# Designing a nanobody against a MazG domain

The target is a Burkholderiaceae protein containing an NTP pyrophosphohydrolase MazG putative catalytic core domain.

Target sequence: MMTLSQYFLVKIAEEAAEVAQIALKAAHFGLSEVQPGRDESNAQRIYAEMNDLLAMVYELGNVANGEFDFIEDDSAQVNKMEKVASYLGYSQSLGLVATPSTDASGADKRNGNV

Starting nanobody, numbered sequentially along the chain: QVQLQESGGGLVQAGGSLRLSCAASGSDFTIILDGWYRQAPGKEREFVAAIDGGGKLYYADSVKGRFTISRDNAKNTVYLQMNSLKPEDTAVYYCAVIVLLGLYTLYWGQGTQVTVSS

Predicted starting complex, target first:
Amino acid sequence: MMTLSQYFLVKIAEEAAEVAQIALKAAHFGLSEVQPGRDESNAQRIYAEMNDLLAMVYELGNVANGEFDFIEDDSAQVNKMEKVASYLGYSQSLGLVATPSTDASGADKRNGNV
Amino acid sequence: QVQLQESGGGLVQAGGSLRLSCAASGSDFTIILDGWYRQAPGKEREFVAAIDGGGKLYYADSVKGRFTISRDNAKNTVYLQMNSLKPEDTAVYYCAVIVLLGLYTLYWGQGTQVTVSS
Repeated sequence: MMTLSQYFLVKIAEEAAEVAQIALKAAHFGLSEVQPGRDESNAQRIYAEMNDLLAMVYELGNVANGEFDFIEDDSAQVNKMEKVASYLGYSQSLGLVATPSTDASGADKRNGNV
Repeated sequence: QVQLQESGGGLVQAGGSLRLSCAASGSDFTIILDGWYRQAPGKEREFVAAIDGGGKLYYADSVKGRFTISRDNAKNTVYLQMNSLKPEDTAVYYCAVIVLLGLYTLYWGQGTQVTVSS
């Protein structure tokens, strides 16, 4: 028999997998792509799945009797952005990731090397 | 290359206010994240506040409600308004930016001293 906490942990895992799936589709087909038969872009689908994930995180907090109290942490988010910027700069220096431009998404801008 | 020029530090009494500025100069870059960090003597550098390219604001818990970050995109300048200053806010404050200048690159300023006397 599954506890309420175990139930919402399973829902968190399910929603995280949906986020991952949509992100991979957006990487493959683009953020603005709308699949036939749908109204939403891949970006909008990511927004929806992120909110579904967060709702399940909050529901776990409601049933966990103080064992779980997720609050967004700005410092943790900024620290992650710094780490990722470092890894991204390195991958770009190896020629593995494009250098984005100031134009619309998908346009590249090349700077002169020194 | 991006150069950062910090200003606005100094000595202030507890409860007082200071406004820090960090001007970024250089050609042909896009701001990804502008931020302020601080380092007190004998302590590790810690995050204070940041604003991203889209205008989303980030604050350390220790400064929420007292500090406000803002940016003037025309001047490529980020500001940190520090109110209700406490002696524990005493530190060297560093401006840092992540920019896209061909590559994602992190730049640091030289730091400005803020001293809050009791």

All structures and binding effects here are computed, and only experiments could confirm them.

## Trial 1

What does Tyr104→Trp do in the nanobody's CDR3 loop?

Result: Computed binding goes down. Tyr104 packs against the target's helical Ala85 and Leu88 and makes a backbone hydrogen bond to its Gln92. The variant cannot be placed reliably, so crowding by the larger ring is only a possible explanation. The starting design remains the baseline.

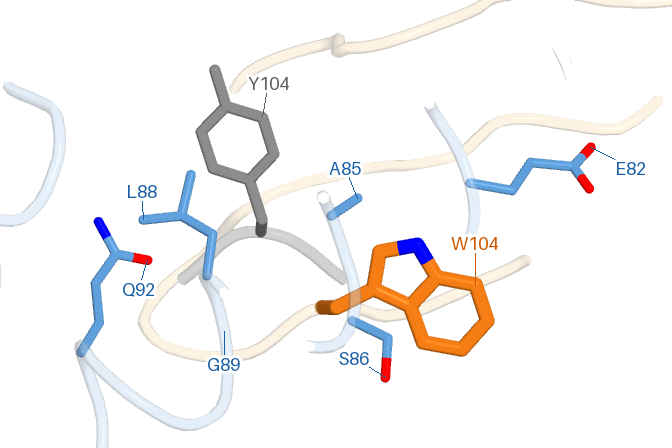
Tyr104→Trp near Ala85, Leu88 and Gln92, with the old side chain gray, the new one orange and target residues blue. The close-ups each come from a single predicted structure, whose polar contacts are dashed; the text goes by what most predictions agree on, which may be fewer bonds.

## Trial 2

What if Tyr104→Trp comes with Leu33→Asn in CDR1?

Result: Predicted binding is greatly reduced, and both are discarded. Leu33 rests against the target's Met81, a nonpolar partner that probably suits an amide less well. The steeper fall than with tryptophan alone points to position 33, although the variant's placement is too uncertain to show why.

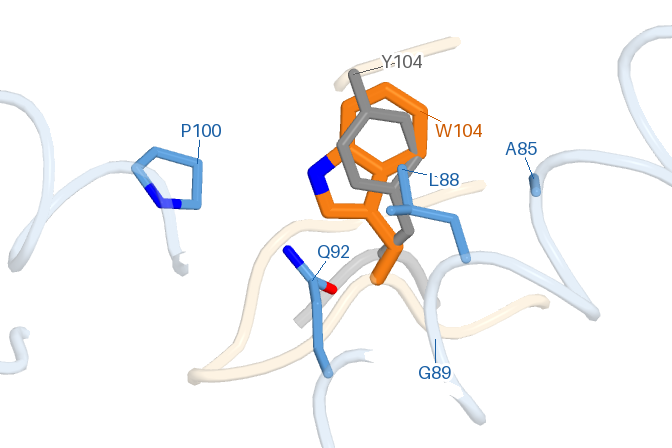
Tyr104→Trp near the target's Ala85, Leu88 and Gln92.

## Trial 3

How does Leu57→Phe in CDR2 fare together with Leu103→Ile in CDR3?

Result: Predicted binding is essentially unchanged, so the baseline stays. Either residue at 57 only grazes the target's Asp74. Leu103 lies against the target's Gln92 and Ser93, whereas isoleucine meets Gly89 and Gln92, apparently an even trade between similarly sized hydrophobic side chains.

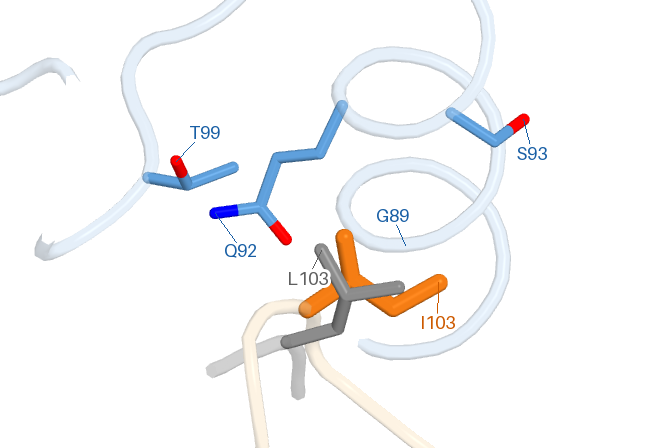
Leu103→Ile beside the target's Gly89, Gln92 and Ser93.

## Trial 4

What follows from Tyr104→Gln?

Result: Computed binding holds about level, and the baseline keeps tyrosine. The pose shifts, and glutamine makes no lasting contact with the target's Ala85, Leu88 or Gln92. The contacts do not explain why this costs so little, but the aromatic ring seems dispensable.

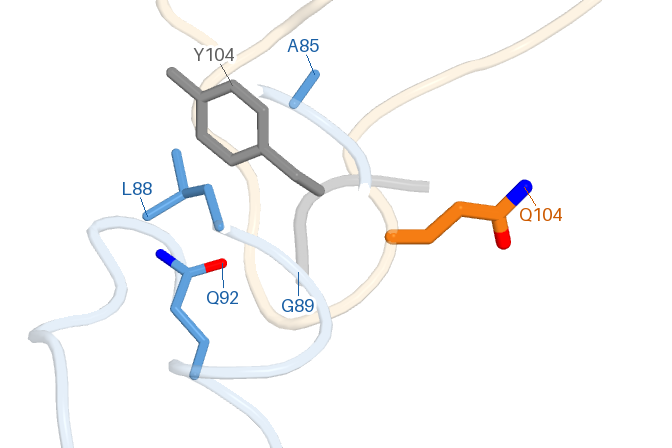
Tyr104→Gln with the target's Ala85, Leu88 and Gln92.

## Trial 5

What happens with Leu33→Lys and Ile98→Phe in CDR3?

Result: The variant is predicted to bind far more weakly and is dropped. Lysine may bring an unwelcome charge toward the target's Met81, while phenylalanine may crowd the spot where Ile98 meets the target's Glu82 and Ala85. No dependable pose emerges, and either substitution could be responsible.

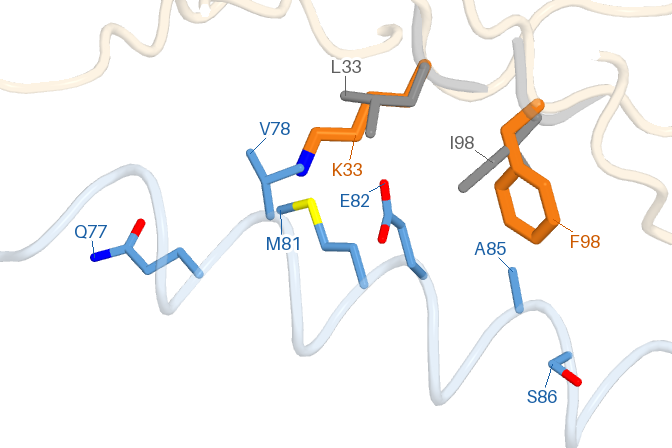
Ile98→Phe and Leu33→Lys laid onto the earlier pose, near the target's Met81, Glu82 and Ala85.

## Trial 6

What comes of pairing Tyr58→Phe in CDR2 with Leu101→Gly in CDR3?

Result: Computed binding goes up, and this pair enters the baseline. Phe58 keeps tyrosine's packing against the target's Asp74, Val78 and Met81, without the hydroxyl. Leu101 has no stable target contact, while glycine brushes the target's Pro100 in a shifted pose. A less polar ring or a more flexible loop could help, but their effects cannot be separated here.

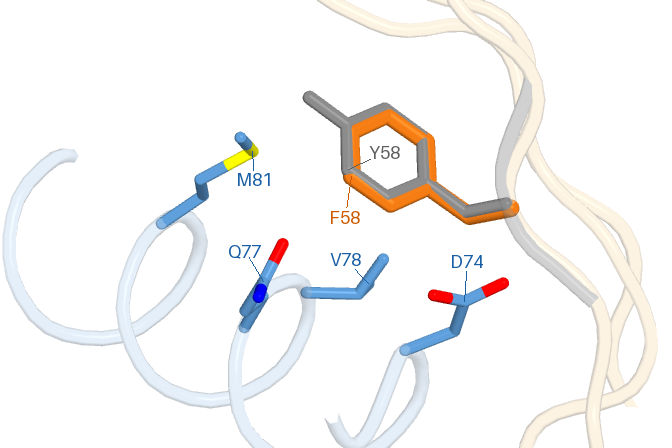
Tyr58→Phe against the target's Asp74, Val78 and Met81.

## Trial 7

Where do Phe58→Leu and Leu103→His take the design?

Result: Computed binding goes down sharply, so neither is kept. The pose moves, and Leu58 still meets the target's Asp74 and Val78 but loses Met81. His103 keeps the target's Ser93 while exchanging Gln92 for Gly89. Both the shorter reach at 58 and the polar ring at 103 are plausible causes.

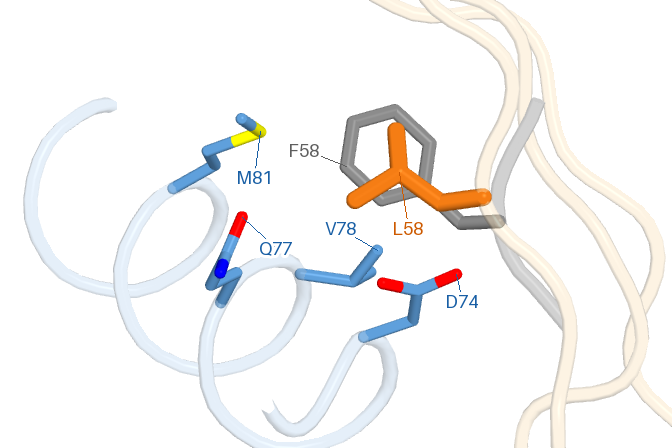
Phe58→Leu near the target's Asp74, Val78 and Met81.

## Trial 8

What is the effect of Leu57→Thr?

Result: Predicted binding is about the same, leaving the baseline in place. Although the pose shifts, threonine only skims the target's Asp74, as leucine does. A smaller, more polar side chain probably matters little at this edge of the interface.

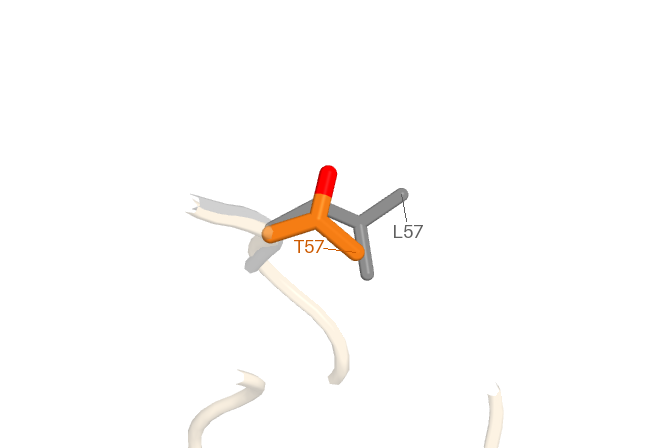
Leu57→Thr, with no target residue close enough to draw.

## Trial 9

And what about Leu57→His?

Result: Again, computed binding hardly moves, and leucine stays. Histidine can form hydrogen bonds, yet it makes only the same glancing contact with the target's Asp74.

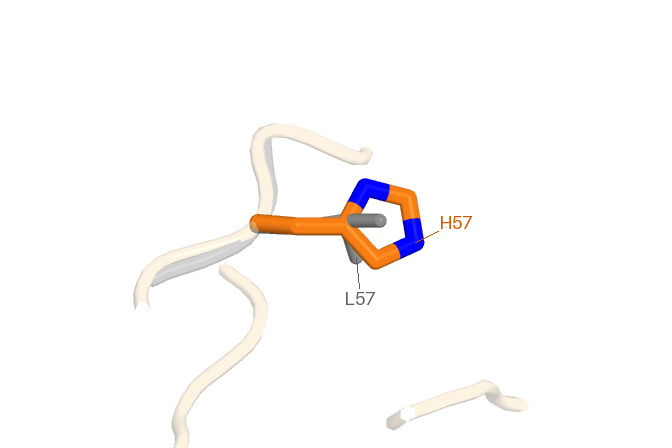
Leu57→His, with the target too distant to be drawn.

## Trial 10

How does the nanobody respond to Phe58→Asp with Tyr104→Arg?

Result: Predicted binding is severely reduced, and the pair is set aside. Aspartate would bring a negative charge near the target's Asp74 and remove the ring from Val78 and Met81. Arginine would put a long, charged side chain by the target's nonpolar Ala85 and Leu88. Either mismatch could matter, but without a trustworthy pose both remain conjecture.

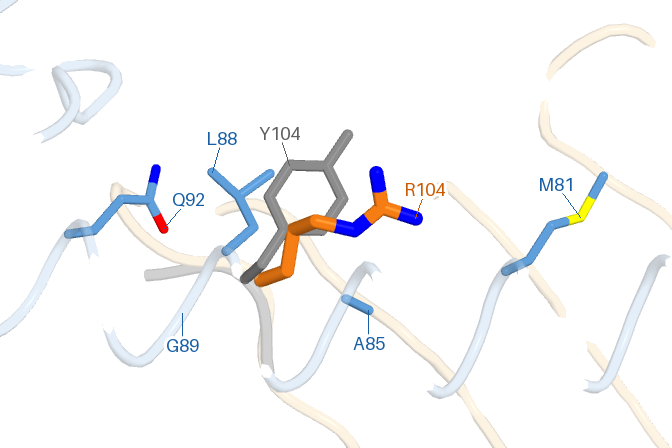
Tyr104→Arg laid onto the earlier pose, near the target's Ala85, Leu88 and Gln92.

## Trial 11

What do Phe58→Tyr and Ile98→Trp do together?

Result: This variant is predicted to bind more weakly, so the baseline stands. Tyr58 retains the target's Asp74, Val78 and Met81, and Trp98 retains Glu82 and Ala85. Unchanged partners leave the loss unexplained, though the shifted pose might reflect tryptophan's bulk.

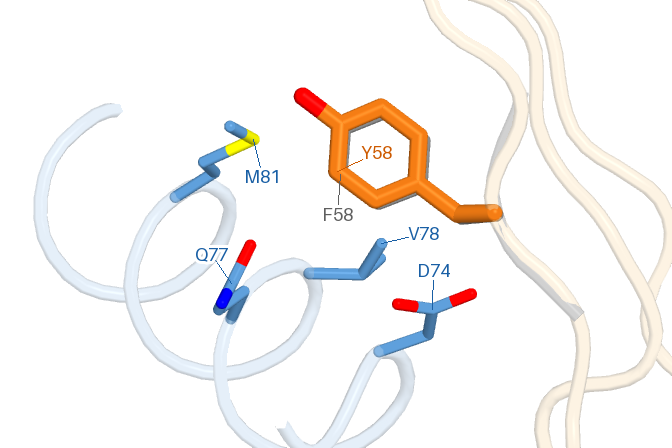
Phe58→Tyr beside the target's Asp74, Val78 and Met81.

## Trial 12

Suppose Phe58→Tyr comes instead with Gly102→Asn in CDR3: what then?

Result: Computed binding shows no clear change, and neither is adopted. Tyr58 packs as phenylalanine does. Asn102 keeps glycine's faint contacts with the target's Gln92, Thr99 and Pro100 and also brushes its Ser101. Unless the effects cancel, tyrosine is acceptable at 58, which casts suspicion on Trp98 in trial 11.

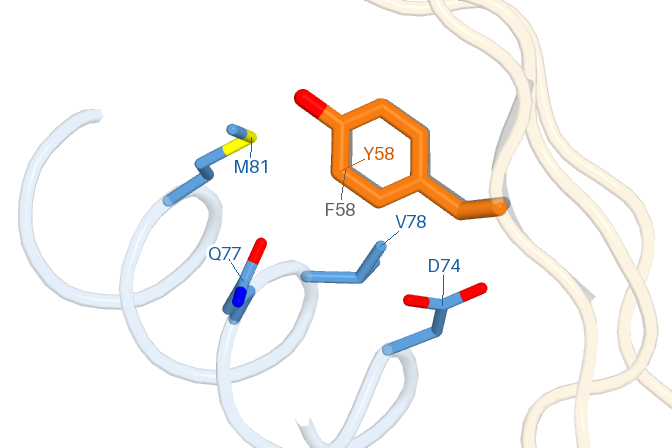
Phe58→Tyr with the target's Asp74, Gln77, Val78 and Met81.

## Trial 13

What does Tyr59→His do in CDR2?

Result: Predicted binding is effectively unchanged, and Tyr59 remains. Both residues hydrogen-bond to the target's Asp74 through the backbone, which likely explains why the side chain can be exchanged.

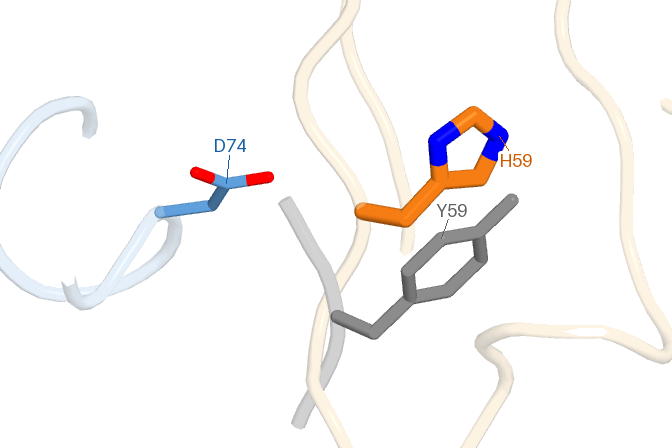
Tyr59→His next to the target's Asp74.

## Trial 14

How does Leu100→Gln in CDR3 turn out?

Result: The nanobody is predicted to bind more tightly, and this becomes the baseline. Leucine simply packs against the target's loop residue Pro100. In a shifted pose, glutamine preserves that packing and adds a hydrogen bond to the target's Gln92. Its combination of a short carbon chain and a polar tip probably suits these neighbors.

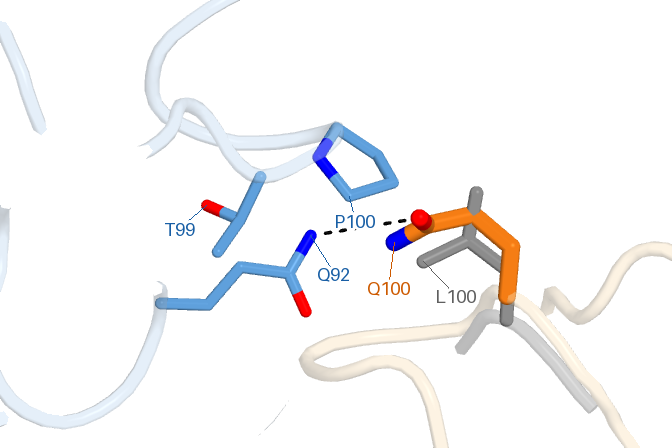
Leu100→Gln near the target's Gln92, Thr99 and Pro100.

## Trial 15

What happens when Gly102→Thr accompanies Tyr104→Val?

Result: Predicted binding is improved, and both join the baseline. Val104 keeps the packing on the target's Ala85 and Leu88 and the backbone hydrogen bond to Gln92. Thr102 lightly touches the target's Thr99 and Pro100, losing glycine's faint contact with Gln92. No new contact explains the gain; valine may fit more snugly, or threonine may stiffen the loop.

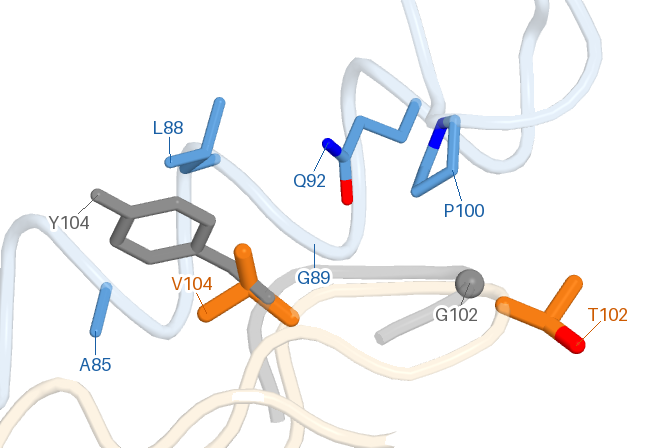
Tyr104→Val and Gly102→Thr near the target's Ala85, Leu88, Gln92 and Pro100.

## Trial 16

What does Leu57→Thr do on this baseline?

Result: Computed binding stays about where it is, and Leu57 is retained. As in trial 8, either side chain only just reaches the target's Asp74.

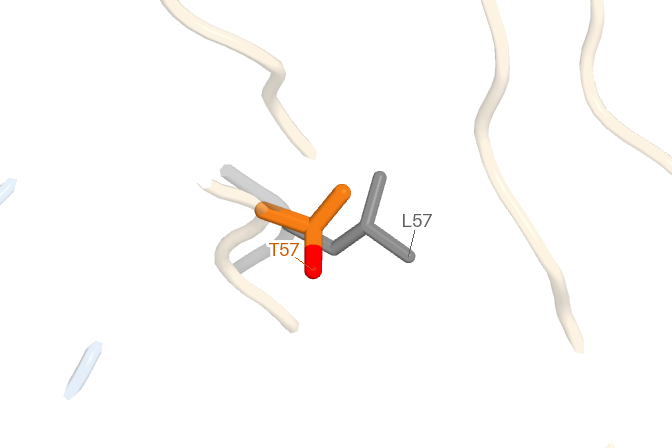
Leu57→Thr, with no target residue near enough to show.

## The best design

The baseline from trial 15 carries Tyr58→Phe, Leu100→Gln, Leu101→Gly, Gly102→Thr and Tyr104→Val. It is predicted to bind far more tightly than the start, with a confidently modelled interface.

Final sequence: QVQLQESGGGLVQAGGSLRLSCAASGSDFTIILDGWYRQAPGKEREFVAAIDGGGKLFYADSVKGRFTISRDNAKNTVYLQMNSLKPEDTAVYYCAVIVQGTLVTLYWGQGTQVTVSS

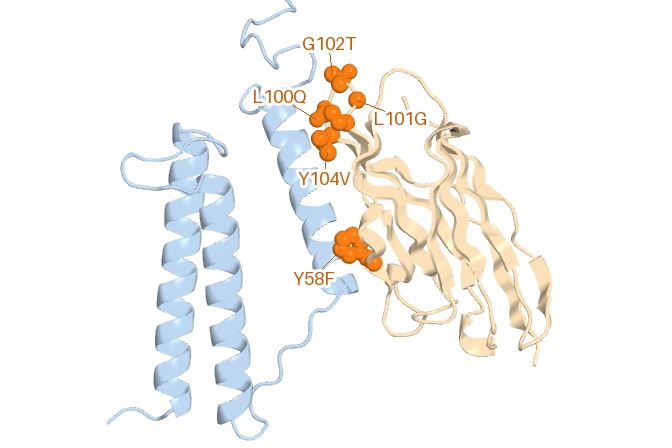
The final complex, with the target pale blue, the nanobody pale orange and side chains that differ from the start as orange spheres.

## What this target wants

The predictions favor an aromatic ring at nanobody position 58, phenylalanine or perhaps tyrosine, spanning the target's Asp74, Val78 and Met81. Nearby, framework Phe47 packs on the target's Ser75 and Val78, and framework Tyr37 packs on and hydrogen-bonds to Glu82, though neither is varied here. Position 59 supplies a backbone hydrogen bond and accepts histidine, while 57 tolerates varied chemistry.

In CDR3, the predictions favor aliphatic side chains: Ile98 against the target's Glu82 and Ala85, Leu103 against Gln92 and Ser93, and Val104 against Ala85 and Leu88. Glutamine at 100, hydrogen-bonded to the target's Gln92, is the only predicted gain traced to a single substitution. The nanobody's Gly101, Thr102 and Val104, like Phe58, arrive in pairs and share the credit.

The clearest choice to avoid is tryptophan at 104. Predicted binding also falls with large rings at 98, asparagine or lysine at 33, leucine or aspartate at 58, histidine at 103 and arginine at 104, although each of these appears only alongside another substitution.